# Shaping a minibinder for a RING-type E3 ubiquitin transferase

A phenylalanine lies amid a run of hydrophobic residues near the C-terminus of the target, a RING-type E3 ubiquitin transferase from Pentapetalae, or possibly one domain of it. Arginines and lysines share this largely helical site.

Target sequence: MVSGSALSAAAKQAEQLRKDGNIYFKKDRFGAAIDAYTEAITLCPNVPVYWTNRALCHRRRNDWLKVEEDCRRAIQIDCSSVKVIFFHFLFRLC

Starting binder, 79 residues: MSKTEKKIQKLMEKLFPLIGGPIDKILETIGEILDLLVGEPPKIIFKYLDKLEEFVNKVKSKKVKQKILDKLSDFIAKQ

Predicted complex (target, then binder):
Amino acid sequence: MVSGSALSAAAKQAEQLRKDGNIYFKKDRFGAAIDAYTEAITLCPNVPVYWTNRALCHRRRNDWLKVEEDCRRAIQIDCSSVKVIFFHFLFRLC
Amino acid sequence: MSKTEKKIQKLMEKLFPLIGGPIDKILETIGEILDLLVGEPPKIIFKYLDKLEEFVNKVKSKKVKQKILDKLSDFIAKQ
């Protein structure tokens, strides 16, 4: 079981990876963004924004199966999150 | 009703008459609604997302609908 100090360090690293992924996303580098968000998910799998951000990358690549998979995981984590609610709305419109 | 919700409702009322109108006004109005909604409780968010879905379902142009979906996608990425 991971200690509280190790969890804090992993959370900080995962958040930096999310920020890196956001930079890649803004530059339309969706493969690199996916890699960054995937590593963030590996460190902290229960943060819904990591999954929804990766799903947005898959949407830009028209990989709808992976969009659905990541959206489903985000909903399982927190169906009341603002970003998850808006992402679910986007998926419903499609 | 809060001051913010009243503003959201006024923007929704402006949005529906824009069907078939200028796409820039449609996108601007939707962006304003989304910006205000993000700070509201989930109950209010769901209420106005249902109204936005009703609007999108009335849009006949696939090109206009796609631009709305793109704007929503960009909004979500920034959150």

All structures and effects on binding described here came from computer prediction, not from measurement. Each variant was built on, and compared with, the best design so far, called the template. Residues belong to the binder unless assigned to the target.

## I23P, A77I and K78N

These substitutions altered I23 in helix 2 and A77 and K78 in helix 4 of the starting binder, which could not be placed reliably on the target. Together they were predicted to stabilize the complex, and the variant became the template.

I77 rested against target N22, F25, N53 and L56, with a backbone hydrogen bond to N22. N78 hydrogen-bonded to target K26, while P23 made no lasting contact. A larger hydrophobic group and one less positive charge near a lysine plausibly helped, though their effects were not separated.

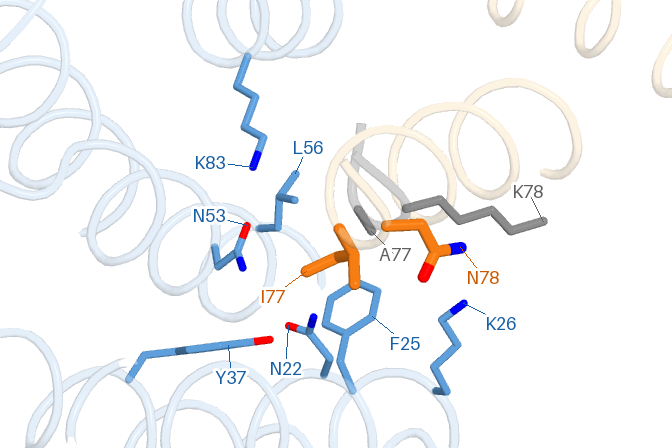
A77I and K78N near target N22, F25, K26, N53 and L56, with old side chains gray, new ones orange and target residues blue. These views use one predicted model apiece and draw its polar contacts as dashes; the description keeps to bonds found in a majority of the models.

## L37Y and D70Y

L37 in helix 2 grazed target F86, and D70 in helix 4 formed a salt bridge with target R59. Placing tyrosine at both was predicted to be severely damaging, and no reliable binding mode remained. Lost charge pairing or added bulk could have been responsible.

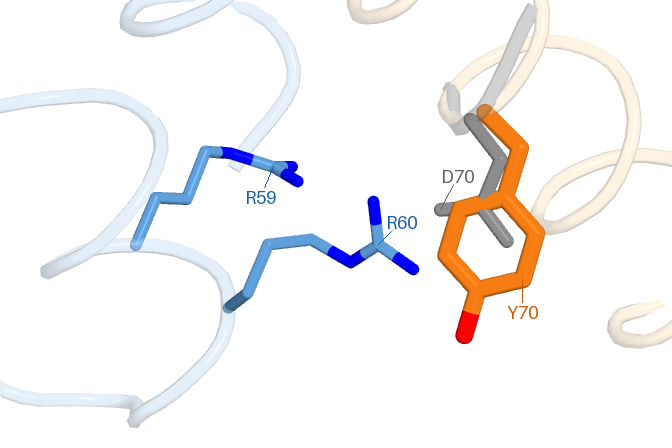
D70Y beside target R59 and R60.

## P42Q and V56Y

In helix 3, P42 lay against target I85 and V56 against target L93. The double substitution was computed to be favorable and was carried forward.

Both contacts persisted, and Q42 added a hydrogen bond to the backbone of target S80, which a proline side chain cannot donate. That bond may have contributed, although the one between I77 and target N22 disappeared.

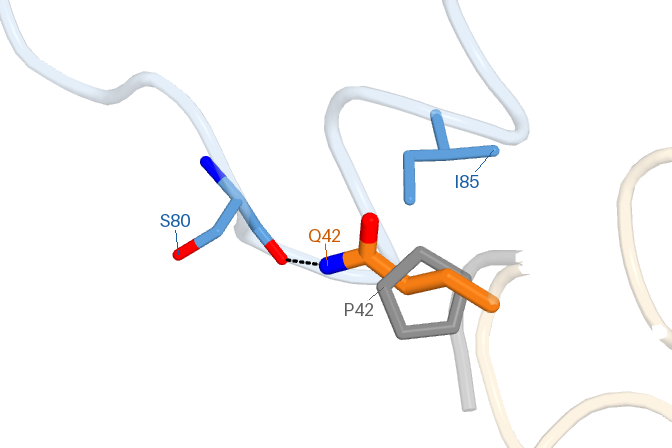
P42Q beside target S80 and I85.

## D74E

D74 in helix 4 only brushed target F25. Lengthening it to glutamate was predicted to be tolerated, without benefit, so the template stayed. E74 found no steady partner, suggesting that extra reach offered little here.

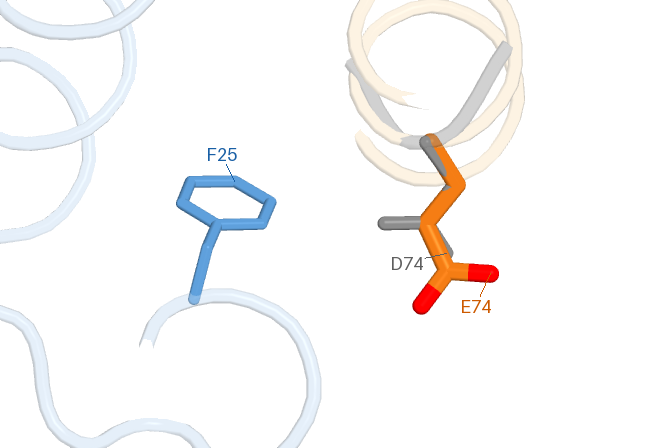
D74E near target F25.

## L49W and F75I

L49 in helix 3 contacted target F86 and F89, while F75 in helix 4 also met F86. These substitutions were predicted to destabilize the complex greatly, leaving its arrangement uncertain. Tryptophan may have crowded the aromatic patch, but the branched isoleucine could also have disturbed packing.

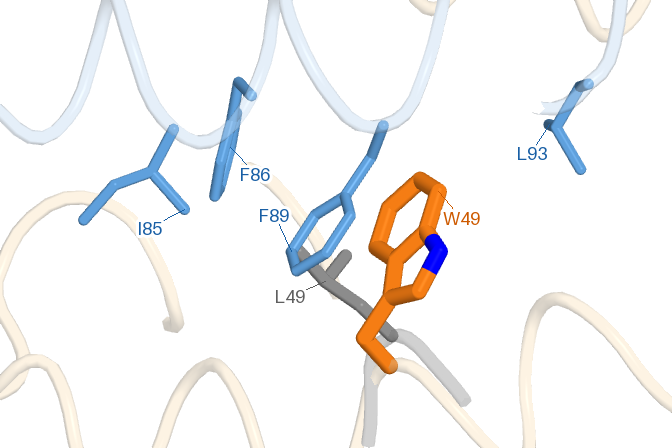
L49W among target I85, F86, F89 and L93.

## L69F and D74E

L69 in helix 4 nestled against target L90, L93 and C94, and D74 skimmed target F25. This pair of substitutions was computed to be unfavorable.

F69 kept target L90 and C94 but exchanged L93 for R59, while E74 grazed target K26. Target R59 lost its salt bridge with D70 and its hydrogen bond with S73. Since D74E alone had been neutral, the likelier cause was the phenyl ring intruding on these polar contacts.

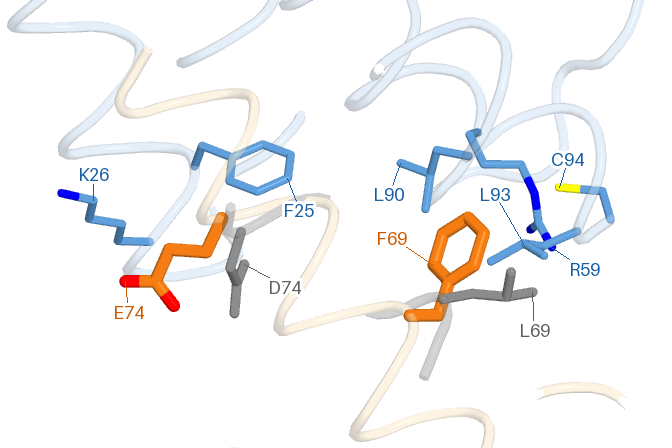
L69F and D74E with target F25, K26, R59, L90, L93 and C94.

## V38A, Y56F and F75W

V38 in helix 2 and F75 both touched target F86, and Y56 touched target L93. The three substitutions left predicted binding essentially unchanged and were not kept.

F56 and W75 preserved their contacts, A38 only skimmed target V82 and F86, and I76 lost target F87. The hydroxyl of Y56 appeared dispensable, unless opposing effects cancelled.

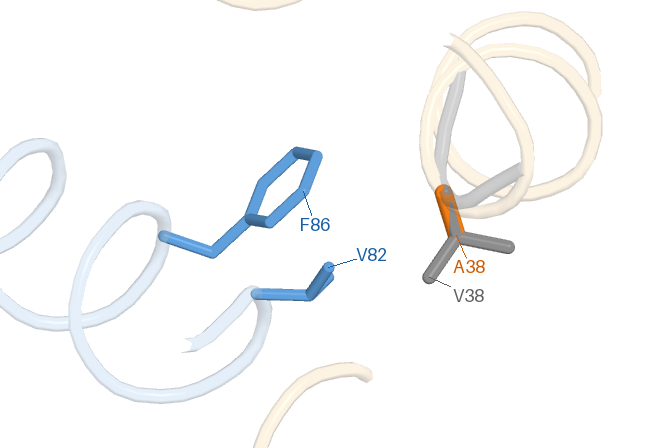
V38A near target V82 and F86.

## Q42P and I77A

Q42 hydrogen-bonded to target S80 and touched I85, while I77 covered target N22, F25, N53 and L56. Restoring the starting residues was predicted to destabilize the complex.

P42 retained only target I85, and A77 only target F25. D70 also lost its salt bridges to target R59 and R60, and S73 its bond to R59. One or both template residues probably helped seat the binder so that these other contacts could form.

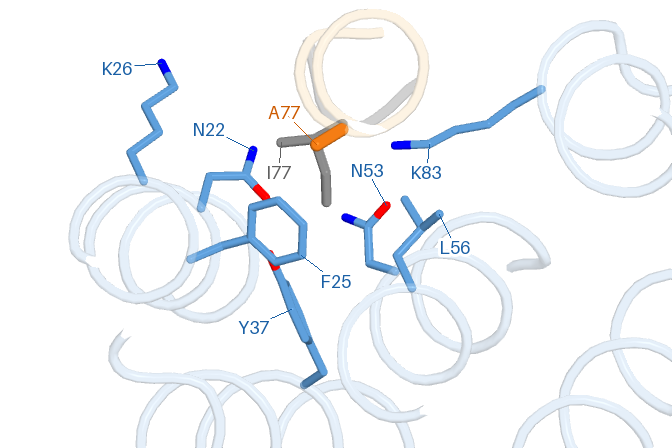
I77A near target N22, F25, N53 and L56.

## F75W

F75, which leaned on target F86, was now replaced alone. Tryptophan was computed to be neutral and was not adopted. It still met target F86, as L37 now did, while I76 lost target F87. The position apparently had room for a larger ring but gained nothing from it.

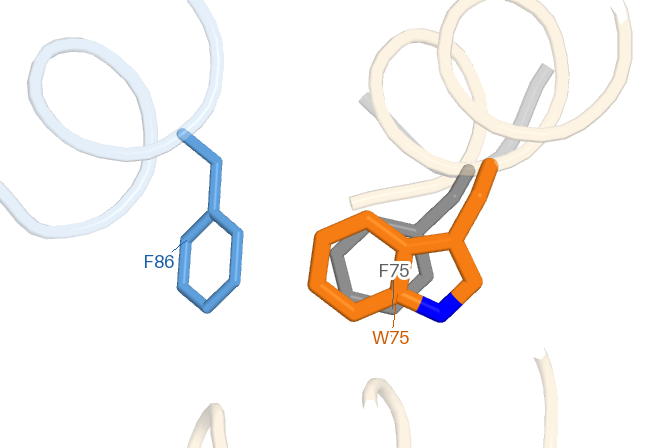
F75W beside target F86.

## L37V, I45H and E53P

L37 lightly touched target F86. In helix 3, I45 contacted target V82 and F86, and E53 lay against target F89 and L93 while pairing with R92. The combination was predicted to be highly damaging, with no dependable placement of the binder.

Proline removes the charge and tends to break helices, and histidine brings polarity to a hydrophobic patch. Either was a plausible cause, but none of the substitutions was tested alone.

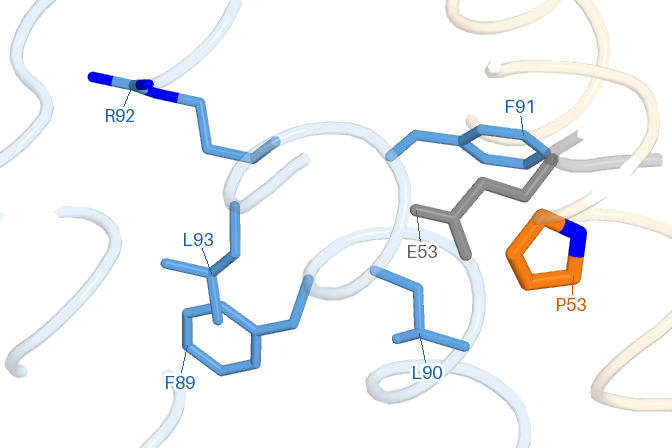
E53P near target F89, R92 and L93.

## S73D

S73 in helix 4 hydrogen-bonded to target R59. Aspartate here was predicted to be advantageous, and it entered the template.

D73 formed salt bridges with target R59 and R60 and made close contact with F25 and R60. As the sole substitution it accounted for the gain, most likely because its short acidic side chain could engage both arginines.

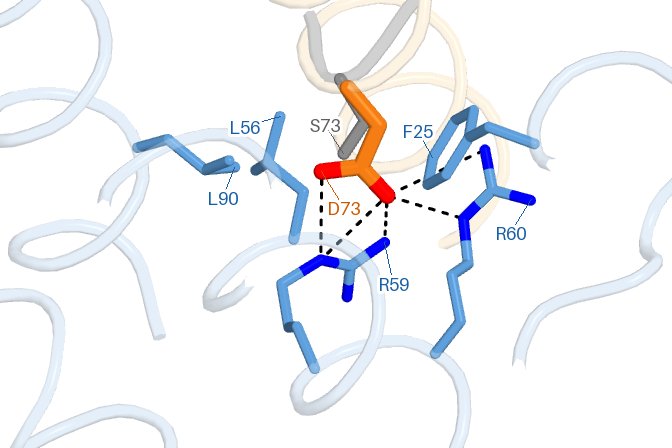
S73D with target F25, R59 and R60.

## E53S and L69V

E53 touched target R92 and L93 and paired with the arginine, while L69 contacted target L90, L93 and C94. Shortening both was computed to be unfavorable.

S53 scarcely reached target F89 and L93, and V69 held only target L90. Neither position 53 nor D50 now formed a salt bridge with target R92. Lost charge pairing and thinner packing probably both mattered.

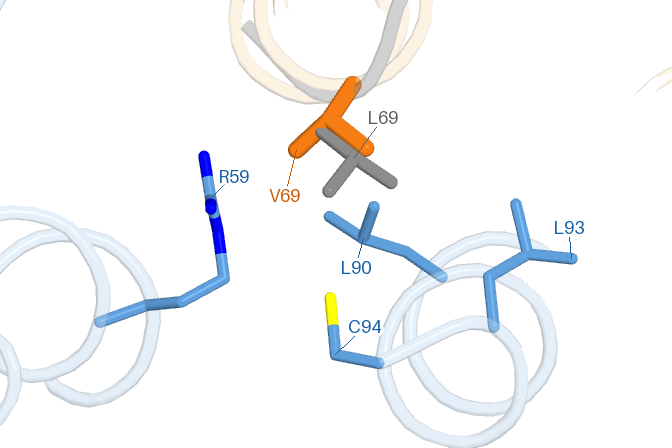
L69V near target L90, L93 and C94.

## L49F and I76L

L49 contacted target F86 and F89. I76 in helix 4 touched target L56, K83, F86, F87 and L90, with a backbone hydrogen bond to K83. These conservative substitutions were predicted to destabilize the complex.

F49 added target I85, and L52 gained target F89. L76 lost its packing against target K83 but kept the hydrogen bond. The contacts did not readily explain the decline.

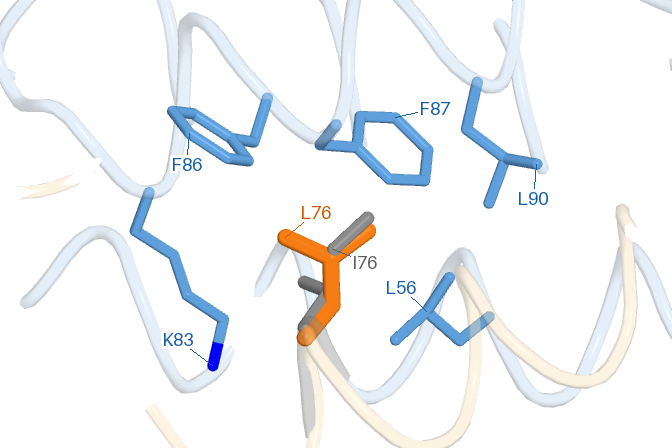
I76L among target L56, K83, F86, F87 and L90.

## D50F, D73Y and F75V

D50 in helix 3 paired with target R92, D73 bridged target R59 and R60 beside F25, and F75 touched target F86. The triple substitution was computed to be strongly unfavorable.

F50 had no stable partner, Y73 hydrogen-bonded to target R59 and touched L90, and V75 kept target F86. The salt bridges from D70 to target R59 and D74 to target R60 also vanished, as did the contact of I45 with target F86. Stripping acids from a surface facing arginines was the likely problem.

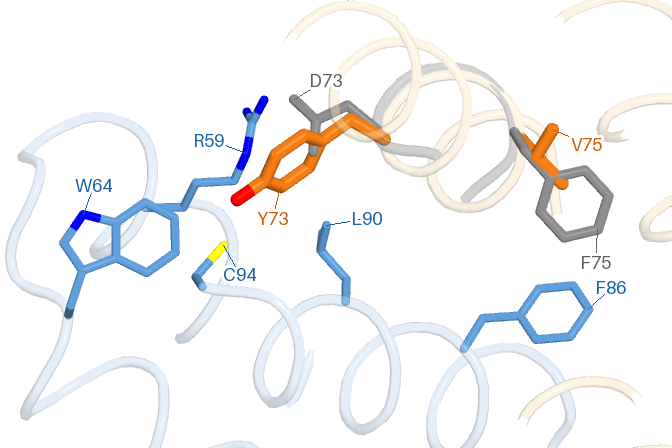
D73Y and F75V near target R59, W64, F86, L90 and C94, with the template overlaid on the variant's pose.

## D73S and N78H

D73 paired with target R59 and R60, and N78 hydrogen-bonded to target K26. Replacing them was predicted to be damaging.

S73 made only glancing contacts with target L56, R59, R60 and L90, and H78 merely brushed target K26. The result agreed with the earlier benefit of S73D, leaving the histidine's share unknown.

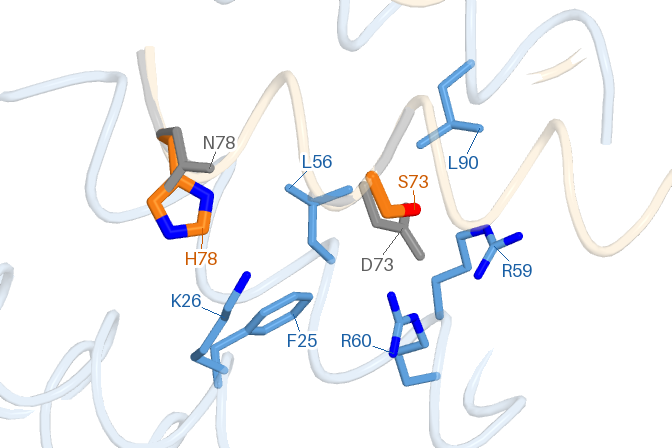
D73S and N78H with target F25, K26, R59 and R60.

## Q66E and F75W

Q66 in helix 4 made slight contact with target R59, and F75 lay against target F86. The substitutions were predicted to stabilize the complex, and both joined the template.

E66 formed a salt bridge with target R59. W75 kept target F86, and I76 again lost target F87. Because F75W had been neutral on an earlier template, the added acid was the more probable source of the gain.

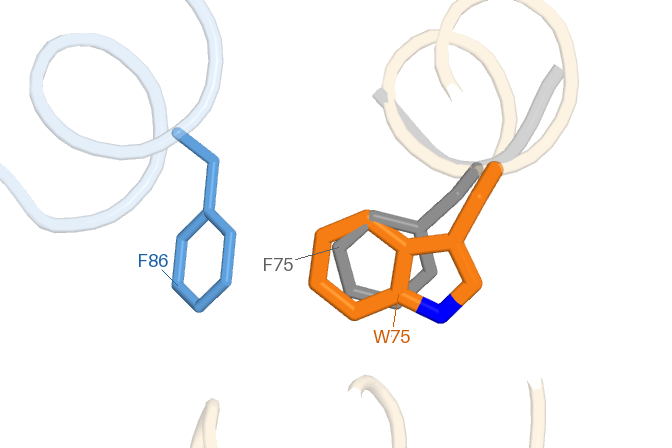
F75W next to target F86.

## D73Y

D73 sat against target F25, R59 and R60, forming salt bridges with both arginines. Tyrosine, introduced alone this time, was predicted to be severely damaging.

Y73 touched target L56, R59, R60 and L90 and hydrogen-bonded to R59. However, E66 lost its salt bridge to target R59, L69 lost target L90, and E53 no longer lay against target R92. The ring evidently could not replace the charge, and its bulk may have displaced neighboring contacts.

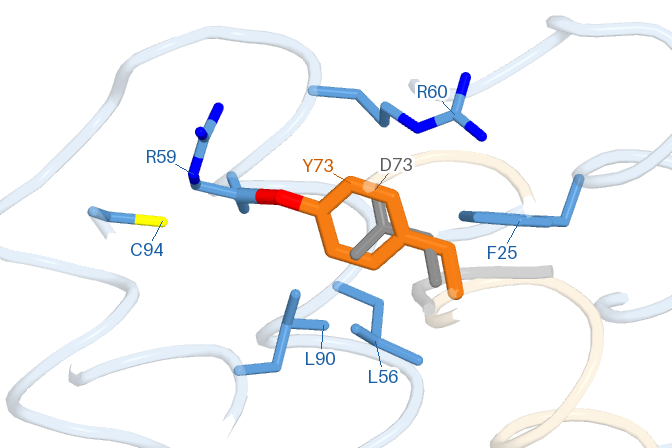
D73Y among target F25, L56, R59, R60 and L90.

## P23I and I77L

P23 had no persistent target contact, whereas I77 covered target N22, F25, N53 and L56. The substitutions were predicted to be tolerated but brought no gain, so the template stood.

I23 likewise lacked a steady partner. L77 kept its predecessor's contacts, adding target K26 and a backbone hydrogen bond to target K83, while V38 shifted from target F86 to V82. Either large aliphatic residue seemed to suit position 77.

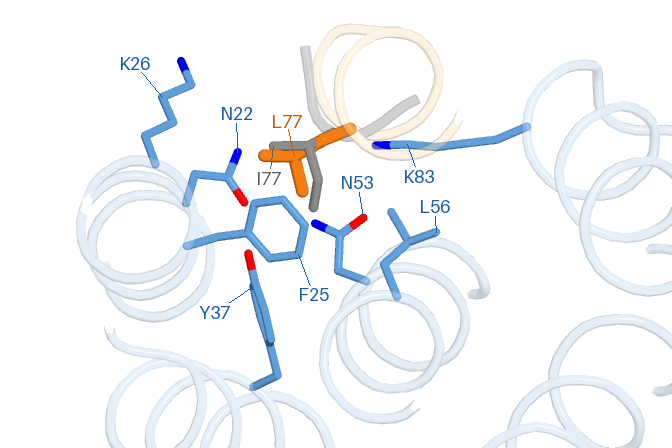
I77L with target N22, F25, K26, N53, L56 and K83.

## The resulting design

The best design overall carried I23P, P42Q, V56Y, Q66E, S73D, F75W, A77I and K78N. It was computed to be far more favorable than the starting binder, and its interface was modelled with confidence.

Final sequence: MSKTEKKIQKLMEKLFPLIGGPPDKILETIGEILDLLVGEPQKIIFKYLDKLEEFYNKVKSKKVKEKILDKLDDWIINQ

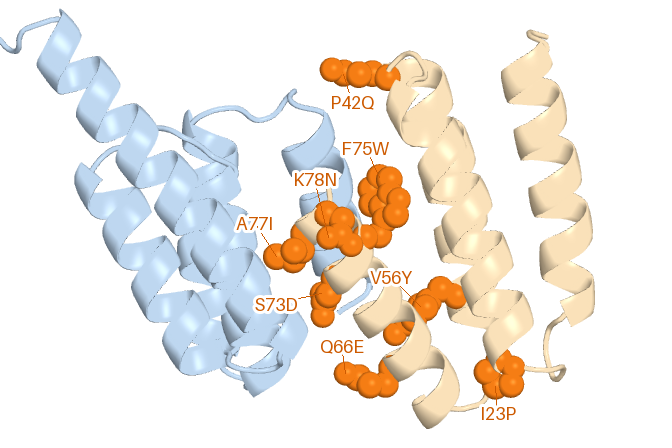
The whole final complex, with the target pale blue, the binder pale orange and side chains differing from the start as orange spheres.

## What this target asks of a binder

The predictions favored acids facing the target's arginines: E66, D70, D73 and D74 around target R59 and R60, and D50 and E53 at target R92. The evidence was clearest for aspartate at position 73.

They also favored well-fitted hydrophobic side chains. L34, V38, I45, F46, L49, L72, W75 and I76 covered the patch formed by target I85, F86, F89 and L90, while L69 and Y56 met target L93. Isoleucine or leucine suited position 77 against target F25 and L56, and phenylalanine or tryptophan suited position 75. At the margins, Q42 and N78 supplied hydrogen bonds to target S80 and K26.

The clearest substitution to avoid was tyrosine at position 73. Variants with other acids turned aromatic, proline at position 53, aromatic residues at position 49, or phenylalanine or valine at position 69 were also predicted to be unfavorable, though each carried additional substitutions that may have shared the blame.